User: The target is ThiS, a sulfur carrier protein from Leminorella grimontii: MQITLNDTPMELQDSAALSDLLVQLGHPTQGIAIAVNQTIVPKTAWETHRLYHGDSVLMFQAIAGG

The starting nanobody is: QVQLVESGGGLVQAGGSLRLSCAASGSVSILSAMGWYRQAPGKERELVAAITLRRGRTYYADSVKGRFTISRDNAKNTVYLQMNSLKPEDTAVYYCAALGKDLRTSYWGQGTQVTVSS

Computed backbone of the complex, before any changes:
């Protein structure tokens, strides 16, 4: 399936959750914020929040002191 | 690099409005998104609103949806946060932030205090 991450197209498995996106990016999870389709998704929901074809994802780094 | 200059904070009564501005200067073409964070005393810094710089897609925290609007003026490399129907719970330091196209480099303003009195 295809999603956009900060306006950039990205391919994911059809059953991907937000946590799978983060693994694919290799991005540290410390100090980041994630939003899907205009809604911020809390970190406690990243393993269960499922992504669908055409989803718009924002990643933004919230500073956590380093 | 990139510099962010904030303005527009202040003291306002509940139900009032404020408009924050953030002007970006320098190598602004390296940015993918801009947005606003806030941090209340004793709380973690939270993303309030963001806008992507290529397509202009907007994102909001649930607590501000319907009350806050982020927008931008591409000619001035400036983003705005229109804050309406303000509540005491909106009291915080508001920070302008930008994220590079690398998704790893962030830039921050100095913060502007917003205080909403009952």

Where does it sit?

Expert: It covers the target's strand residues around Ala35, Leu58 and Phe60, the loops bearing Asp7, His27 and Gln38, and the C-terminal tail. All structures and binding outcomes here come from computation, and none is a measurement. Numbering is sequential along each chain, with no antibody scheme. Each round makes replacements in the baseline, the best nanobody so far.

User: What does tyrosine in place of Arg55, in CDR2, do?

Expert: Predicted binding is essentially unchanged, so the baseline stays. Both residues lie against target Asp7 and hydrogen-bond to it through their own backbone, which suggests that the positive charge is dispensable.

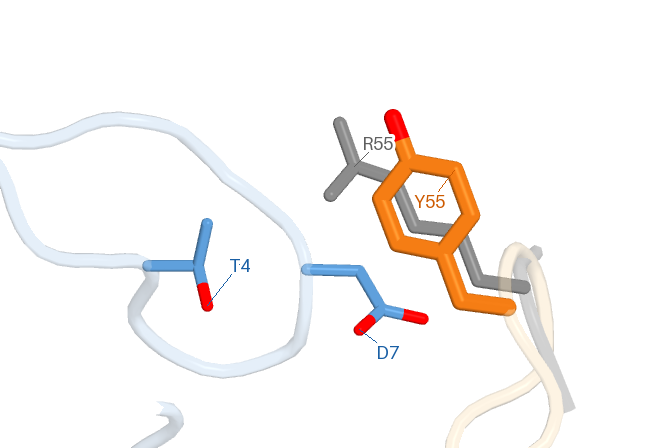
Tyrosine in place of Arg55 near target Thr4 and Asp7, with the old side chain gray, the new one orange and target residues blue. In every panel, a dashed line is a polar contact in that particular model; some don't hold up in repeat predictions, and the text doesn't count them.

User: And tyrosine in place of Arg104, in CDR3?

Expert: It ranks about level and is not kept. The ring rests on target His27 as arginine does, so either side chain seems to supply enough surface.

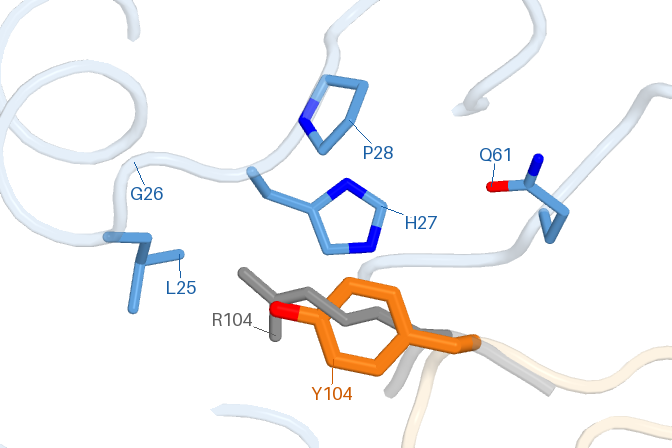
Tyrosine in place of Arg104, beside target Leu25 to Pro28 and Gln61.

User: What about tryptophan in place of Ala33 in CDR1, with tyrosine in place of Thr52 in CDR2?

Expert: The pair ranks far lower and is dropped, with no reliable binding position emerging. In the baseline, Ala33 grazes target Leu58 and Phe60, while Thr52 hydrogen-bonds to target Asp7. Either large ring might crowd the interface.

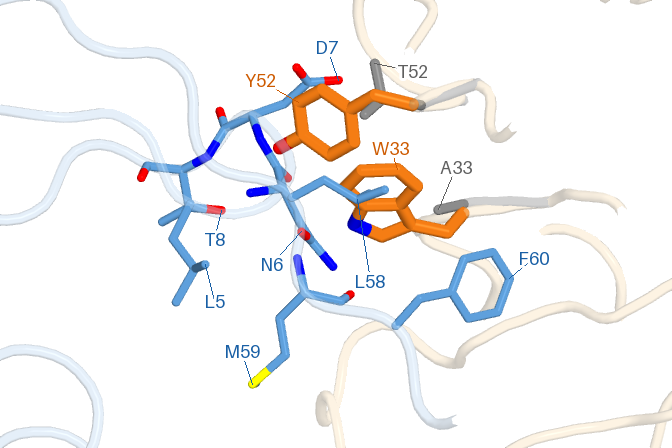
Tryptophan in place of Ala33 and tyrosine in place of Thr52, overlaid on the baseline pose near target Asp7, Leu58 and Phe60.

User: How does tyrosine in place of Met34, in CDR1, fare?

Expert: It is predicted to bind more tightly and becomes the baseline. Both side chains only brush target Phe60, so direct contact does not explain the gain. Elsewhere, binder Tyr59 gains a hydrogen bond to target Ser56, while some contacts with target Phe60 and Gln61 disappear. Position 34 usually faces a nanobody's core, so the effect may be indirect.

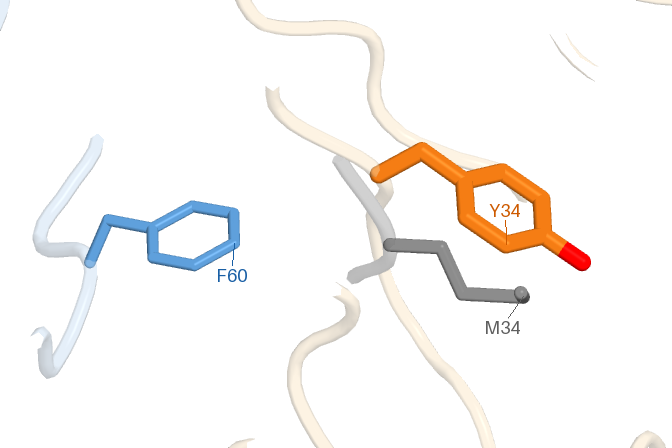
Tyrosine in place of Met34, with target Phe60.

User: What follows from glycine in place of Ala97, at the base of CDR3?

Expert: The predicted effect is negative, and alanine stays. Its methyl group packs against target Phe60, which glycine hardly reaches. Losing that nonpolar contact, or loosening the backbone, could account for the decline.

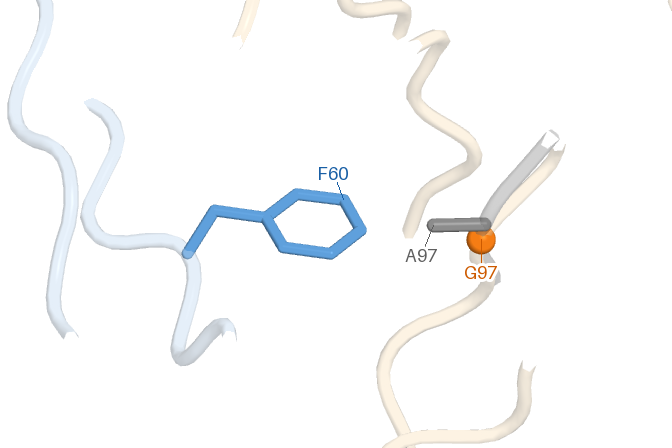
Glycine in place of Ala97, with target Phe60.

User: Suppose the binder has methionine in place of Ala33 and tryptophan in place of Tyr34?

Expert: Predicted binding is greatly reduced, and both are discarded. The complex has no dependable arrangement. Baseline Ala33 now sits against target Phe60, so a longer side chain may not fit, though tryptophan could also disturb CDR1.

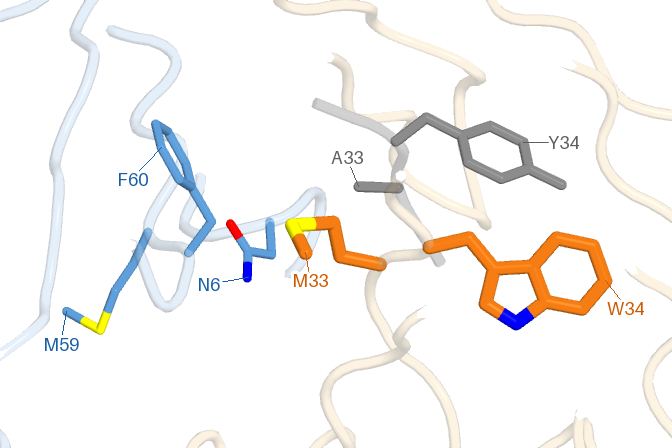
Methionine in place of Ala33 and tryptophan in place of Tyr34, near target Asn6, Met59 and Phe60.

User: And methionine in place of Ala33 with glutamate in place of Arg55?

Expert: This ranks far lower too, again without a trustworthy pose, and is set aside. Glutamate could be repelled by target Asp7. Still, every variant that enlarges Ala33 loses its pose, which suggests little room beside target Phe60, although none changes that position alone.

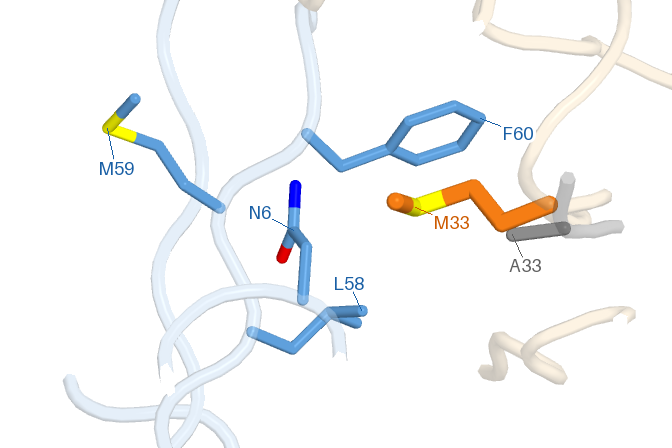
Methionine in place of Ala33, near target Asn6, Leu58, Met59 and Phe60.

User: What about arginine in place of Tyr34?

Expert: It is predicted to impair binding, so tyrosine remains. Both scarcely touch target Phe60, and binder Ala50 even regains contact with that ring, leaving the decline unexplained by contacts. A charge may be unwelcome at an inward-facing position.

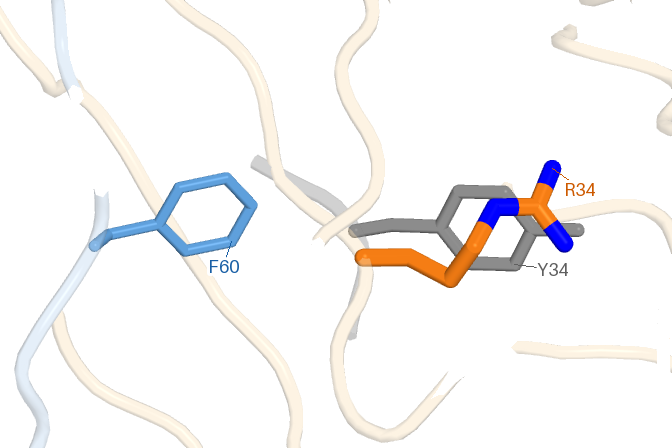
Arginine in place of Tyr34, with target Phe60.

User: How about arginine in place of Thr58 in CDR2, plus glutamine in place of Leu99 in CDR3?

Expert: Predicted binding is improved, and both enter the baseline. Leucine packs against target Phe60 and Gln61; glutamine keeps the Phe60 contact and hydrogen-bonds to the Gln61 backbone, as its amide is well suited to do. Binder Ser32 also gains a hydrogen bond to target Asn6. Position 58 only skims target Gln38 either way, making glutamine the likelier contributor, though it is not tested alone.

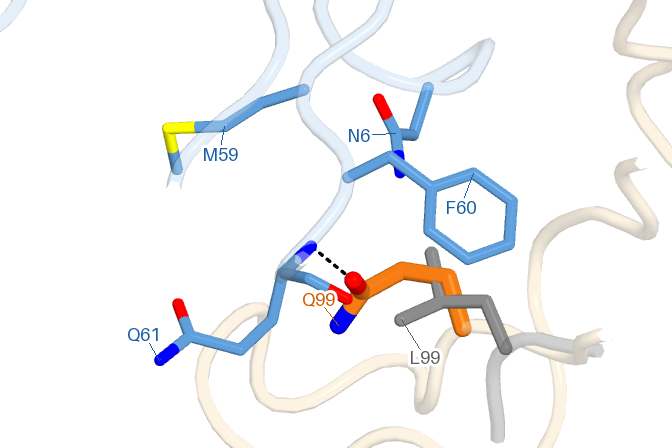
Glutamine in place of Leu99, with target Asn6, Met59, Phe60 and Gln61.

User: What happens with lysine in place of Arg54, in CDR2, and tyrosine in place of Gln99?

Expert: The variant ranks lower and is not adopted. Lysine keeps its backbone bond to target Asp7 but lacks arginine's additional bond to that residue's backbone. Tyrosine lies across target Met59, Phe60 and Gln61 without glutamine's hydrogen bond, and binder Leu103 loses contact with target Leu5 and Asn6. Either replacement could be responsible.

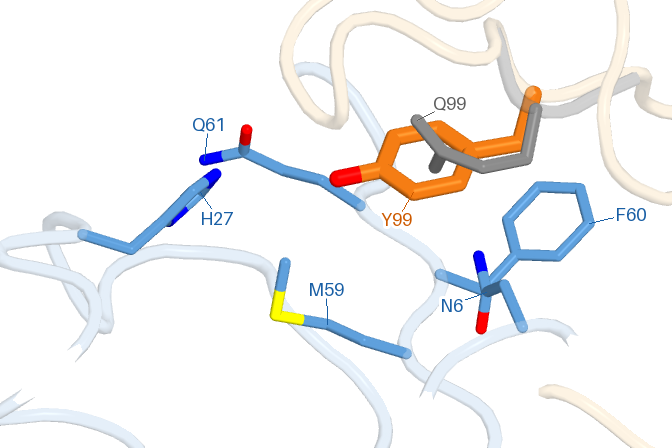
Tyrosine in place of Gln99, with target Asn6, His27 and Met59 to Gln61.

User: And phenylalanine in place of Leu53 with isoleucine in place of Tyr59, both in CDR2?

Expert: Together they are predicted to bind more weakly, so neither stays. Position 53 remains marginal to target Asp7. Isoleucine keeps tyrosine's contacts with target Ala35, Gln38 and Leu58 and adds Ile40, but binder Tyr60 and Lys65 lose their hydrogen bonds to target Gln38 and Thr39. A branched side chain may suit this edge less than a flat ring, though the pairing leaves that uncertain.

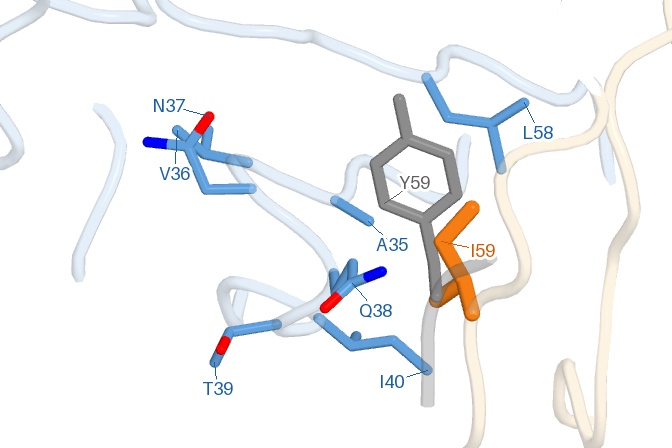
Isoleucine in place of Tyr59, with target Ala35 to Ile40 and Leu58.

User: What about leucine in place of Ser32, in CDR1, and leucine in place of Arg54?

Expert: The predicted effect is negative, and the baseline holds. Hydrogen bonds from Ser32 to target Asn6 and from Arg54 to target Asp7 give way to simple packing. Binder Arg57 gains a salt bridge to Asp7, apparently too little compensation. This polar loop seems to prefer polar partners.

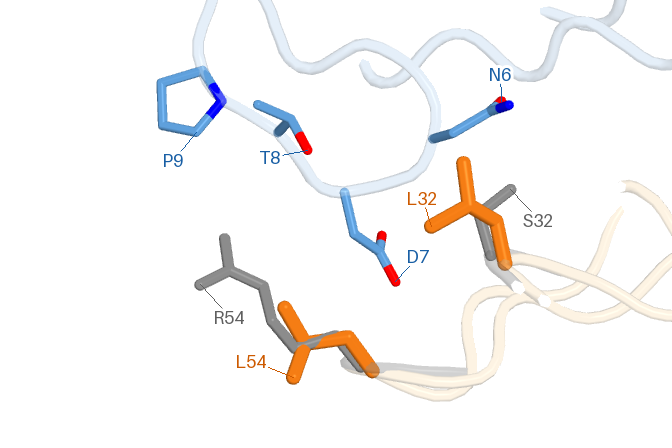
Leucine in place of both Ser32 and Arg54, beside target Asn6 to Pro9.

User: What does glutamine in place of Arg58 do?

Expert: It ranks about the same, so arginine stays. Neither makes much contact with target Gln38. Arginine itself thus seems unnecessary, which fits the idea that Gln99 drives their joint gain.

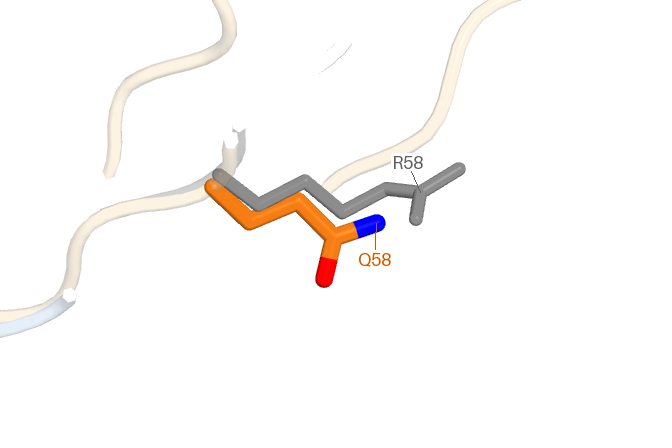
Glutamine in place of Arg58, with no target residue near enough to draw.

User: And threonine in place of Ser106, in CDR3?

Expert: Predicted binding is roughly unchanged, and serine is retained. Serine hydrogen-bonds to the backbone of target Gln61 and Ile63, and pairs backbone to backbone with target Gly65. Threonine keeps only the Gln61 bond but adds packing against target Phe60, which may offset the losses.

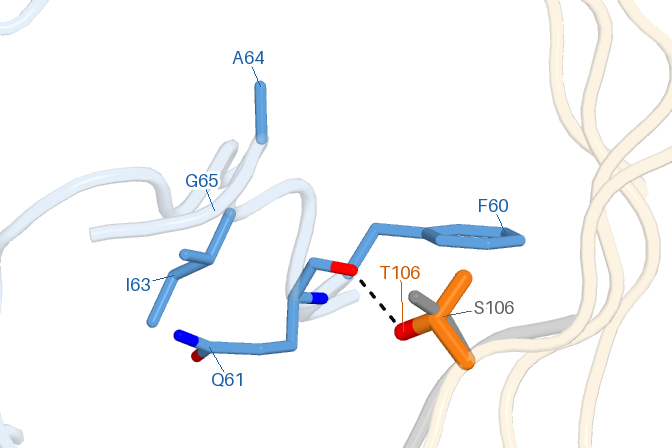
Threonine in place of Ser106, with target Phe60, Gln61 and Ile63 to Gly65.

User: How does histidine in place of Tyr59 fare?

Expert: This replacement ranks higher and joins the baseline. Histidine preserves the contacts with target Ala35, Gln38 and Leu58, reaches Asn37, and hydrogen-bonds to the Gln38 backbone. A compact ring with polar nitrogens plausibly suits this partly polar edge, even though binder Arg54 and Arg57 each lose a hydrogen bond.

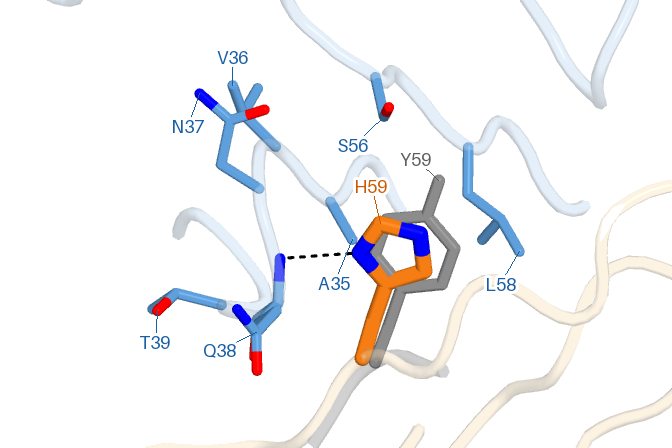
Histidine in place of Tyr59, with target Ala35 to Thr39, Ser56 and Leu58.

User: What about valine in place of Gly35, in CDR1, with arginine in place of Ser106?

Expert: Predicted binding is sharply reduced, and both are rejected. The nanobody shifts on the target. Arginine finds no lasting contact where serine bonds to the tail, while valine, like glycine, is only loosely near target Phe60. Binder Ser32, Tyr37 and Leu47 lose contacts with target Asn6, Phe60 and Ala33, respectively. Added bulk at either position might cause the shift.

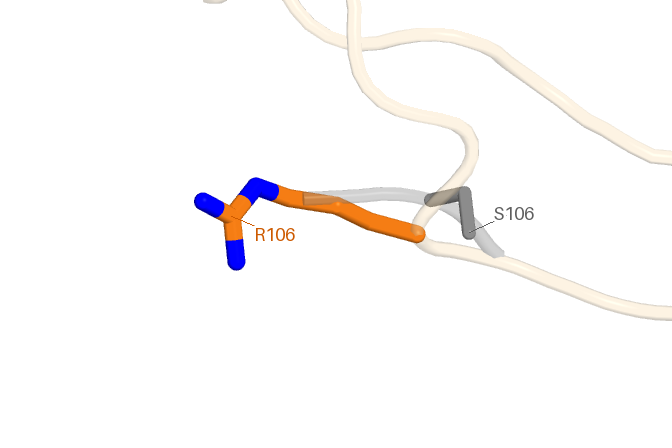
Arginine in place of Ser106, with the old binder overlaid on the new pose and no target residue near enough to draw.

User: And lysine in place of both Arg55 and Arg57, in CDR2?

Expert: The predicted effect is neutral, so the arginines remain. Lys55 keeps the packing and backbone bond with target Asp7, as tyrosine does there. Position 57 is by now peripheral to target Asp7 and Ser56 with either side chain.

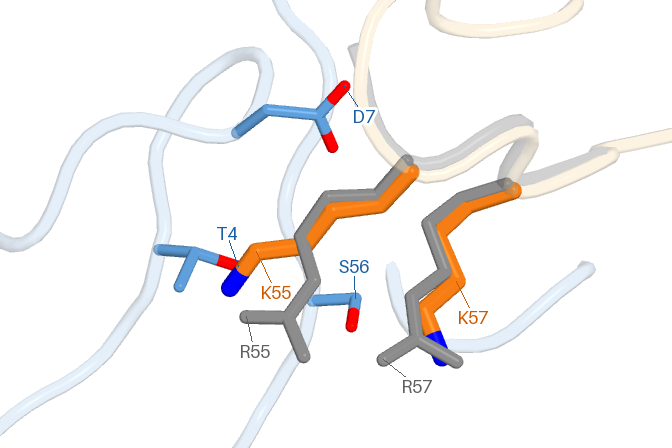
Lysine in place of Arg55 and Arg57, near target Thr4, Asp7 and Ser56.

User: What about glutamine in place of both Arg58 and Ser106?

Expert: The combination ranks lower and is not kept. Position 58 still hardly meets the target, and glutamine there is neutral alone on an earlier baseline, so suspicion falls on position 106. Gln106 packs against target Phe60, Gln61 and Ala62 but loses all of serine's hydrogen bonds, including the one threonine preserves. Binder Trp108 also loses contact with target Ala62 and Ala64.

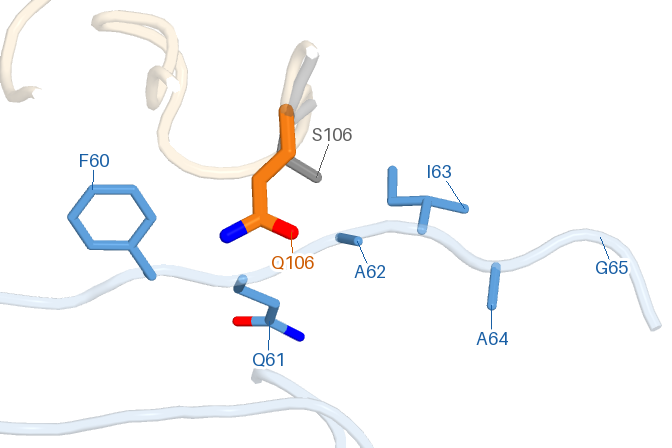
Glutamine in place of Ser106, with target Phe60 to Gly65.

User: Which design is best overall?

Expert: It carries Tyr34, Arg58, His59 and Gln99, and ranks far higher than the start, with moderate confidence in its predicted interface. Its sequence is: QVQLVESGGGLVQAGGSLRLSCAASGSVSILSAYGWYRQAPGKERELVAAITLRRGRRHYADSVKGRFTISRDNAKNTVYLQMNSLKPEDTAVYYCAAQGKDLRTSYWGQGTQVTVSS

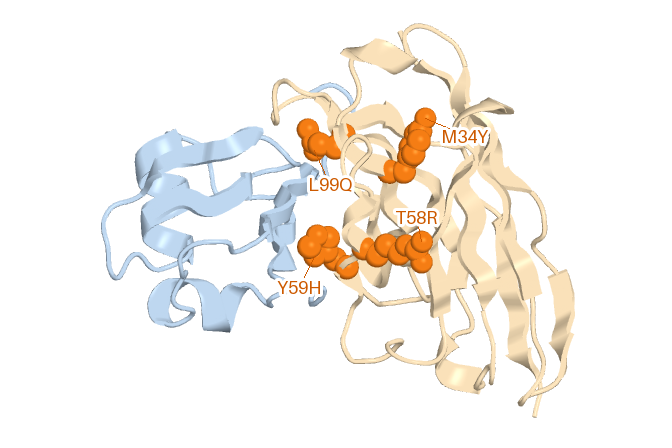
The final complex, with the target pale blue, the binder pale orange and side chains that differ from the start as orange spheres.

User: What does this target want from a binder?

Expert: The predictions favor close packing around target Phe60, bordered by hydrogen bonds. On the binder, that means Tyr37 and Ala97 against the ring, and Gln99 both touching it and bonding to the target's Gln61 backbone. Tyrosine is preferred at binder position 34, probably for indirect reasons.

Around that center, they favor polar Ser32, Thr52 and Arg54 facing target Asn6 and Asp7, His59 beside target Gln38, and a small hydroxyl side chain at 106 near the tail. Binder Leu47, Tyr60, Lys65, Leu103 and Trp108 also carry the interface but are never varied, while positions 55, 57, 58 and 104 tolerate some change.

Avoid glycine at binder position 97 and arginine at 34. On the weaker evidence of paired replacements, also avoid bulk at 33 or 35, long side chains at 106, and nonpolar side chains facing the target's Asn6 and Asp7.